The target was the Stage II sporulation protein AA, the anti-sigma F factor antagonist, from Geodermatophilaceae.

Target sequence: MDETTAPRAQGGTGQEHGTGGTTEVTTALEGDVATLTVTGELTEEARRPLVRTMTDLLLAEPGLRRVRLDTRAVSYVNSAGMAVLVQLQKLGQPRGVELVLVAPPAAVARPLQLSGLWLRFPVEE
Starting nanobody: QVQLVESGGGLVQAGGSLRLSCAASGFTISSAATWWYRQAPGKEREWVAAISAGGGSTWYADSVKGRFTISRDNAKNTVYLQMNSLKPEDTAVYYCNVLRIYGDGGFDNYWGQGTQVTVSA

This is the structural model for those sequences.
């Protein structure tokens, strides 16, 4: 919020679902690897918490080399959510930070496969 | 049109100093976080230093702490990297990177063209 207060023309107010929304993100850091655990849905409302978390990590953890995106608890993904995943990758890759999907469930893997985006993402168990 | 232009690189003997500049046009640099990265031949790009939007916080890679200082001059719309006590291992192309994040989570990510720093033994 503080560093990124400039608004954009994207409909202004965000989600109807109120604070907390349907997407929760938690982080854990170990060495030069961060794990972001995502719970709920990967949709447009996931953009702000995920992009903010990623950029806060990049600023605060400059030695970071890898972000493990744990999506095991994700129940739904739409086209906006897949765009968020691509955005996270584009934030990390030029800085030498690799985004890896950890054990993506069918709810995540299938939409990525059907959209032609699956091959963009390294996957680990 | 947004541009970032790095300057101030050059050849310097070990122990010397250089000041790099990252001059922004097309936006106000104080509204965005800025990083310095460097890339030596055959190596991956590595982070060097960062300054927050607003300028209240600075960070440094362990390899440059105590030798390098990042700062910002808002009147000149420029971020600086003062590099002291230079070592041959500091030889690299140095890039500035600026990230603007908007309230909806959208972002603009800008990179400069790079400036070469060569530190001779």
């Amino acid at each position: 919020m503080d560093e990124t207060t400039a608004p954009r023309a994207q409909g202004g107010t965000g989600q109807e679902h109120g604070t907390g929304g349907t997407t929760e993100v938690t982080t854990a850091l170990e060495g030069d690897v961060a794990t972001l655990t995502v719970t709920g849905e990967l949709t447009e409302e996931a953009r702000r918490p995920l992009v903010r978390t990623m950029t806060d990590l990049l600023l605060a953890e400059p030695g970071l080399r890898r972000v493990r995106l744990d999506t095991r608890a994700v129940s739904y993904v739409n086209s906006a959510g897949m765009a968020v995943l691509v955005q996270l990758q584009k934030l990390g890759q030029p800085r030498g930070v690799e985004l890896v999907l950890v054990a993506p469930p069918a709810a995540v893997a299938r939409p990525l496969q059907l959209s032609g985006l699956w091959l963009r993402f390294p996957v680990e168990e | 049109q947004v541009q970032l232009v790095e300057s101030g690189g050059g050849l310097v003997q070990a122990g010397g100093s250089l000041r790099l500049s990252c001059a922004a046009s097309g936006f106000t640099i104080s509204s965005a976080a800025t990083w310095w990265y460097r890339q030596a031949p055959g190596k991956e790009r590595e982070w060097v230093a960062a300054i927050s939007a607003g300028g209240g916080s600075t960070w440094y890679a362990d390899s440059v702490k105590g030798r390098f200082t990042i700062s910002r001059d808002n009147a000149k719309n420029t971020v600086y990297l003062q590099m002291n006590s230079l070592k041959p291992e500091d030889t690299a192309v140095y890039y500035c990177n600026v990230l603007r994040i908007y309230g909806d989570g959208g972002f603009d990510n800008y990179w400069g063209q790079g400036t070469q720093v060569t530190v001779s033994a």

Everything I report, structures and binding changes alike, came from a computer model judging predicted interfaces, and none of it was measured.

The first trial took the starting nanobody as the incumbent and made two swaps in CDR3, the longest binding loop: Y to H at position 102 and D to S at position 104, counting straight along the chain. The predicted call: worse. The model placed neither version reliably on the target, so no contacts could explain the drop. The chemistry did change: H102 was a smaller, more polar ring, and S104 had lost a negative charge. The pair was dropped, and neither swap could be blamed alone.

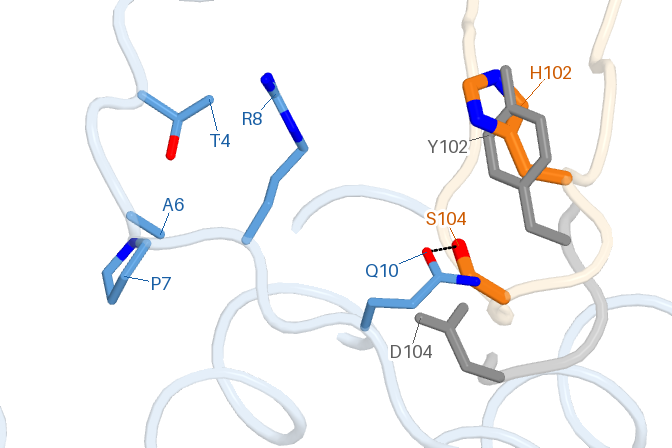
Y102H and D104S on the binder, with the old side chains in gray, the new ones in orange, and target residues T4, A6, P7, R8 and Q10 in blue. In every panel, a dashed line is a polar contact in that particular model; some don't hold up in repeat predictions, and the text doesn't count them.

The second trial went back to the starting design and made one swap, N to Q at position 97, at the base of CDR3. With it in place, predicted binding to the target declined. Q97 kept the amide of N97 but carried it on a longer side chain. Again neither version had a trustworthy pose, so the contacts were silent on the cause. N97 stayed.

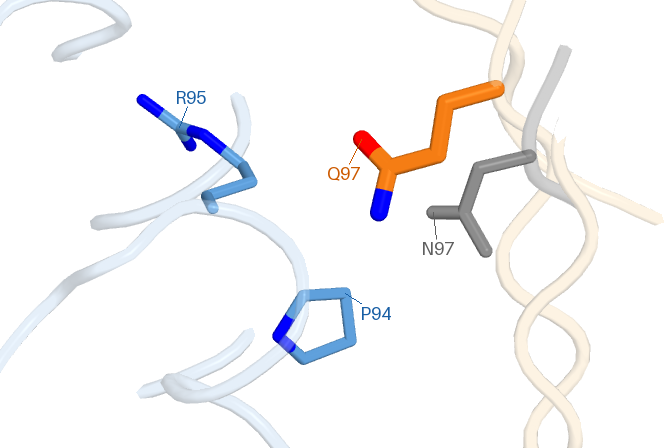
N97Q on the binder, beside target residues P94 and R95.

The third trial, still on the starting design, put D in place of N at position 109, late in CDR3. This mutant was expected to bind the target more avidly than the incumbent. N109 had no contact we could trust, whereas D109 was modelled in a salt bridge with the target's R95. The likely reason was charge: an acid suits an arginine better than a neutral amide does. N109D became the new incumbent.

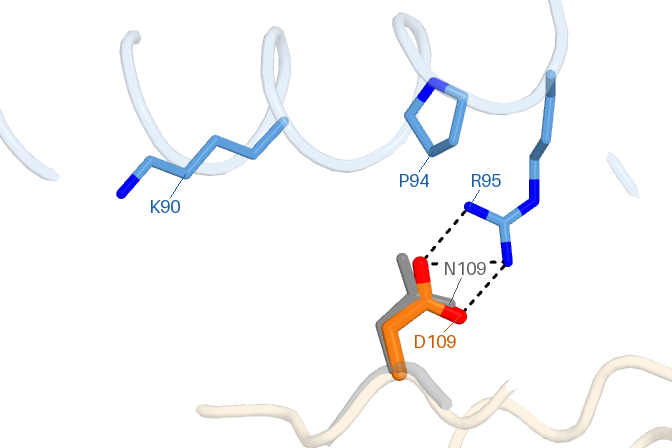
N109D on the binder, near target residues K90, P94 and R95.

Trial four swapped F for M at position 107 in CDR3. The predicted call: far worse. In the incumbent, F107 lay against Q87 and L91 of the target. With M107, the model no longer settled on a dependable pose. Methionine is also nonpolar, so greasiness alone was apparently not enough; the flat aromatic ring may have been what counted. F107 was kept.

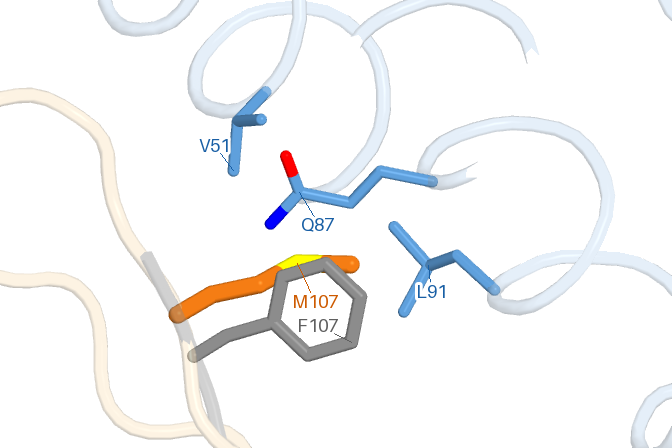
F107M on the binder, with target residues V51, Q87 and L91.

Trial five turned to the neighbouring position, G to F at 106. When this swap went into the incumbent, predicted binding improved. G106, with no side chain, had only grazed R47 and Q87 on the target. F106 rested against R47. The gain probably came from having a side chain there to cover the arginine. G106F was carried forward, alongside D109.

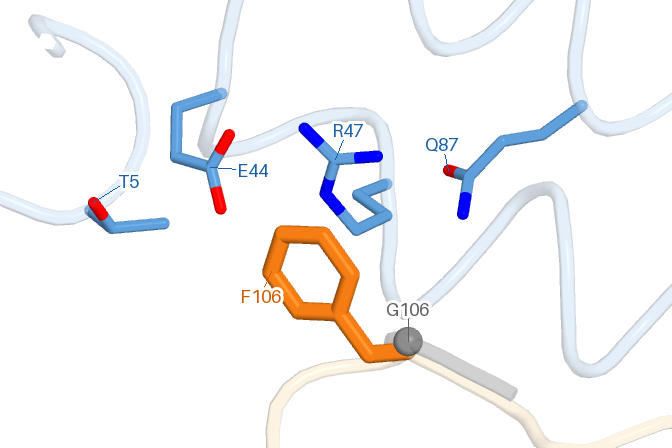
G106F on the binder, with target residues T5, E44, R47 and Q87.

Trial six combined D to P at position 104 with F to L at position 107. The double mutant was predicted to bind the target far less avidly than the incumbent. Before the swaps, D104 sat at the edge of R47 and R48, and F107 nestled against V51, Q87 and L91. Afterwards neither position had a reliable contact. The pair removed both a negative charge near two arginines and an aromatic ring, and the trial could not say which loss mattered more. Both were rejected.

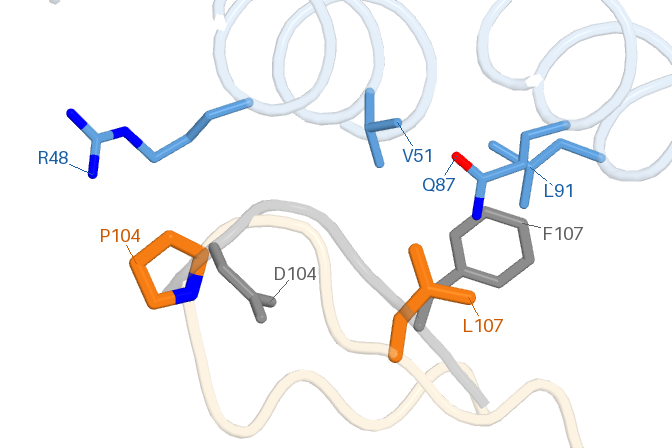
D104P and F107L laid onto the earlier design's pose, with target residues R48, V51, Q87 and L91.

Trial seven paired W to I at position 59, in CDR2, with N to P at position 97. The predicted call: far worse. W59 had covered L59 and P62 of the target, and N97 had hydrogen-bonded to R95. Both contacts vanished along with the confident pose. Isoleucine has no aromatic ring and proline's side chain cannot hydrogen-bond, so either swap could plausibly have done harm. The incumbent stood.

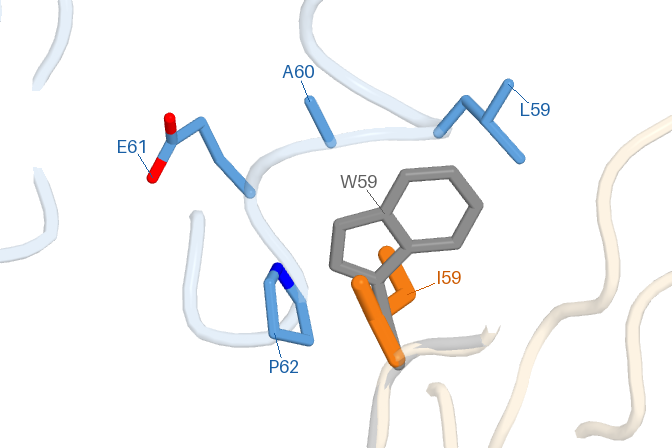
W59I, from the trial that also carried N97P, laid onto the earlier design's pose, with target residues L59, A60, E61 and P62.

Trial eight joined T to V at position 34, in CDR1, to I to F at position 101, in CDR3. With both in the incumbent, predicted binding declined sharply. Position 34 had no steady contact with the target before or after. I101 had leaned on T55, while F101 moved over to V51 and R52. That was still a reasonable set of neighbours, so the contacts did not really explain so large a drop. Both swaps were dropped.

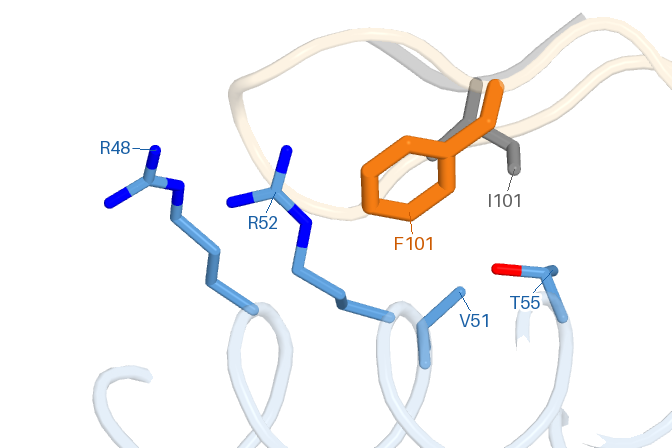
I101F, from the trial that also carried T34V, with target residues R48, V51, R52 and T55.

Trial nine was a single swap, L to Q at position 99 in CDR3. The mutant was expected to bind the target far less avidly than the incumbent. L99 had tucked against T55 and L91, and Q99 left no pose worth trusting. A polar amide in place of a greasy side chain beside a leucine was the probable trouble. L99 stayed.

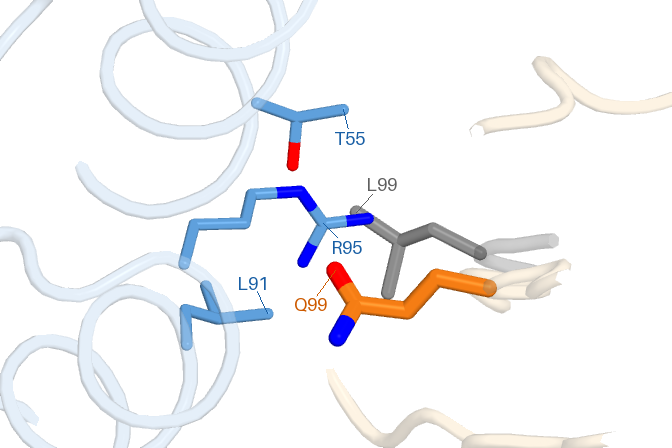
L99Q on the binder, with target residues T55, L91 and R95.

Trial ten made W to F at position 35, in CDR1, together with N to L at position 97. The predicted call: far worse. The side chain of W35 had hydrogen-bonded to the backbone of the target's L58 and lain over L59, while N97 had bonded to R95. Neither phenylalanine nor leucine has a side chain that can hydrogen-bond, which may be why both contacts disappeared. The incumbent was unchanged.

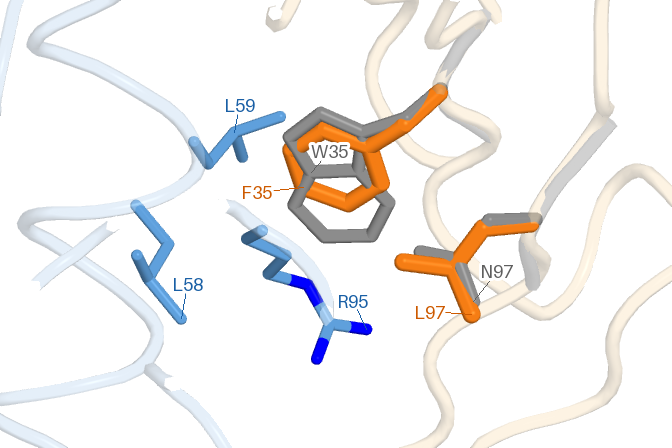
W35F and N97L laid onto the earlier design's pose, with target residues L58, L59 and R95.

Trial eleven set A to L at position 50, in CDR2, beside D to N at position 104. With the two swaps in the incumbent, predicted binding fell a long way. A50 had made only slight contact with L59, and D104 had skirted R47 and R48. The reliable pose was gone afterwards. L50 was bulkier and N104 had no charge, so crowding, lost charge or both might have been at work. Neither was kept.

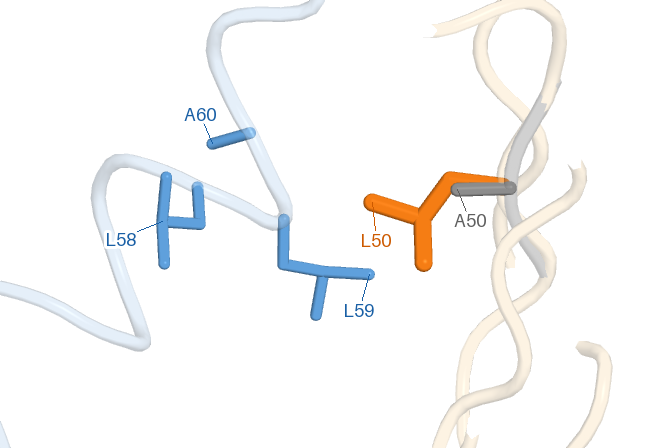
A50L, from the trial that also carried D104N, laid onto the earlier design's pose, with target residues L58, L59 and A60.

Trial twelve took L to S at position 99 and G to A at position 105. This mutant, too, was predicted to bind the target far less avidly than the incumbent. L99 had again been against T55 and L91, and G105 had brushed R47, R48 and V51. Both lost their dependable contacts. Serine is small and polar, a poor stand-in for leucine in a greasy spot, though the added methyl at 105 could not be cleared. Both went.

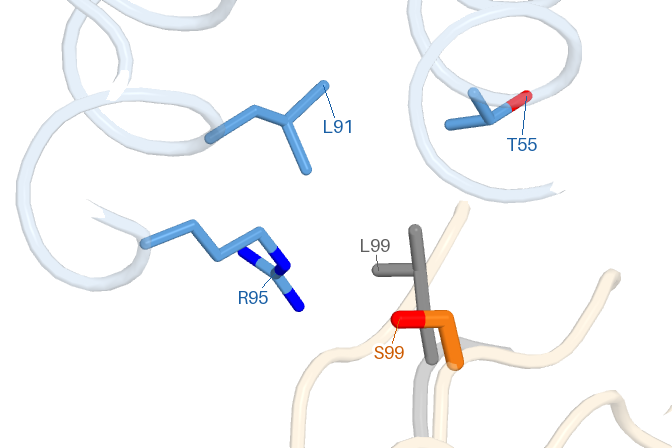
L99S, from the trial that also carried G105A, laid onto the earlier design's pose, with target residues T55, L91 and R95.

Trial thirteen returned to position 106 and swapped F for N. The predicted call: about the same. N106 still lay against R47 and added a hydrogen bond to Q87. Elsewhere, I101 picked up V51, but D104 came close to E44, another negative charge. Those gains and that repulsion may have roughly cancelled. With no clear advantage, F106 remained in the incumbent.

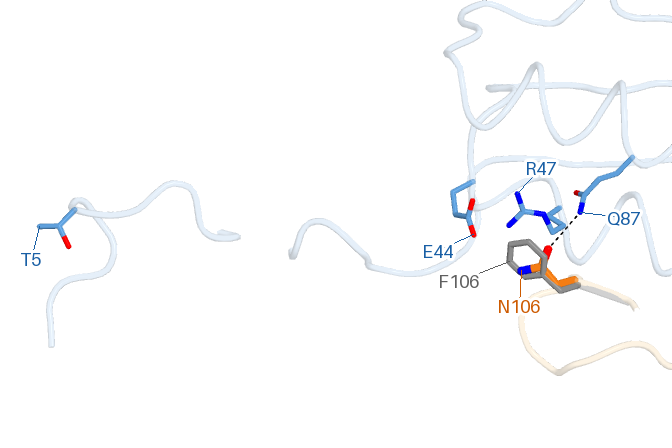
F106N on the binder, with target residues T5, E44, R47 and Q87.

Trial fourteen tried W to Y at position 35 with N to Q at position 97. Introduced into the incumbent, the pair sharply weakened predicted binding. As before, W35 had held the backbone of L58 and covered L59, and N97 had bonded to R95; neither contact survived. Tyrosine and glutamine can both hydrogen-bond, so that ability alone was evidently not enough, and size or reach may have mattered. The incumbent held.

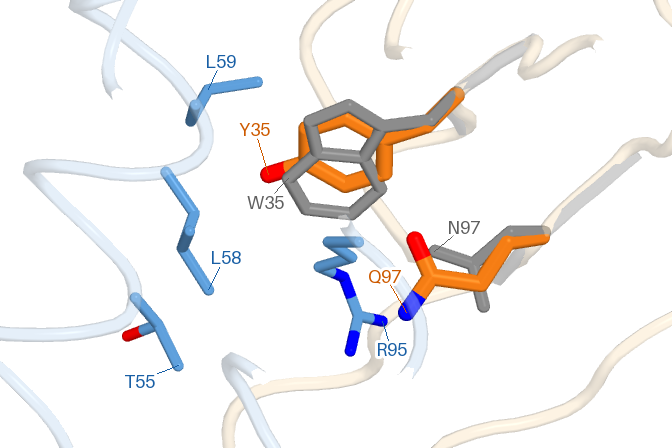
W35Y and N97Q laid onto the earlier design's pose, with target residues T55, L58, L59 and R95.

Trial fifteen brought W to Y at position 59 together with R to W at position 100. This mutant was expected to bind the target more avidly than the incumbent. W59 had rested on L59 and P62; Y59 rested on L59 and A60. R100 had found no steady partner, while W100 covered T5, A6 and P7. The whole pose shifted, so credit could not be divided, but the new nonpolar surface at 100 was a plausible help. Both swaps were carried forward.

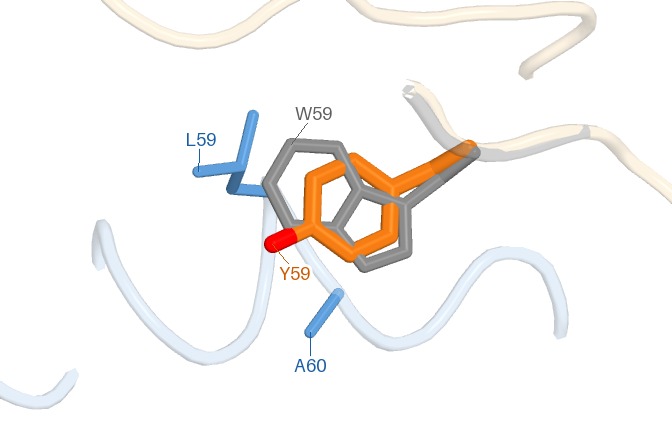
W59Y, from the trial that also carried R100W, with the old binder laid onto the new pose and target residues L59 and A60.

That was the last trial, and its product was the best design overall, carrying W59Y, R100W, G106F and N109D. It was predicted to bind far better than the start, through an interface the model held with moderate confidence.

Final nanobody: QVQLVESGGGLVQAGGSLRLSCAASGFTISSAATWWYRQAPGKEREWVAAISAGGGSTYYADSVKGRFTISRDNAKNTVYLQMNSLKPEDTAVYYCNVLWIYGDGFFDDYWGQGTQVTVSA

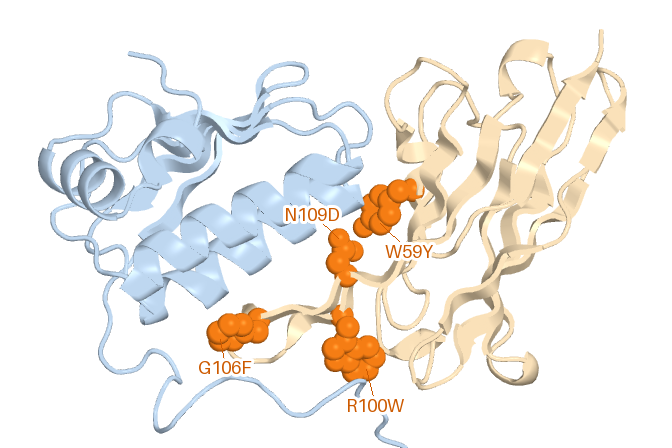
The whole final complex, with the target in pale blue, the binder in pale orange, and the side chains that differ from the start as orange spheres.

So what did this target want from a binder? The predictions favored greasy side chains over its nonpolar patches, and acids or hydrogen-bonding groups for its arginines.

Position 99 wanted leucine against T55 and L91; glutamine failed there alone, and serine failed alongside another swap. Position 107 wanted phenylalanine over V51, Q87 and L91, since even methionine fell far short. Position 109 wanted aspartate for R95. Position 106 wanted a side chain that reached R47, and phenylalanine and asparagine served about equally.

Other lessons carried more doubt, because the swaps came in pairs. Tryptophan at 35 looked worth keeping for L58 and L59, and an aromatic at 59 looked better than isoleucine. Tryptophan at 100 seemed to suit T5, A6 and P7. Asparagine at 97, bonded to R95, was best left alone: glutamine lost ground even by itself, on the starting design. Aspartate at 104 was never replaced with profit, but never tested alone either. The same caution covered Y102, A50, I101 and G105.

The things to avoid, as the model saw it, were polar swaps at 99, loss of the ring at 107, and changes to 97 made in passing with something else.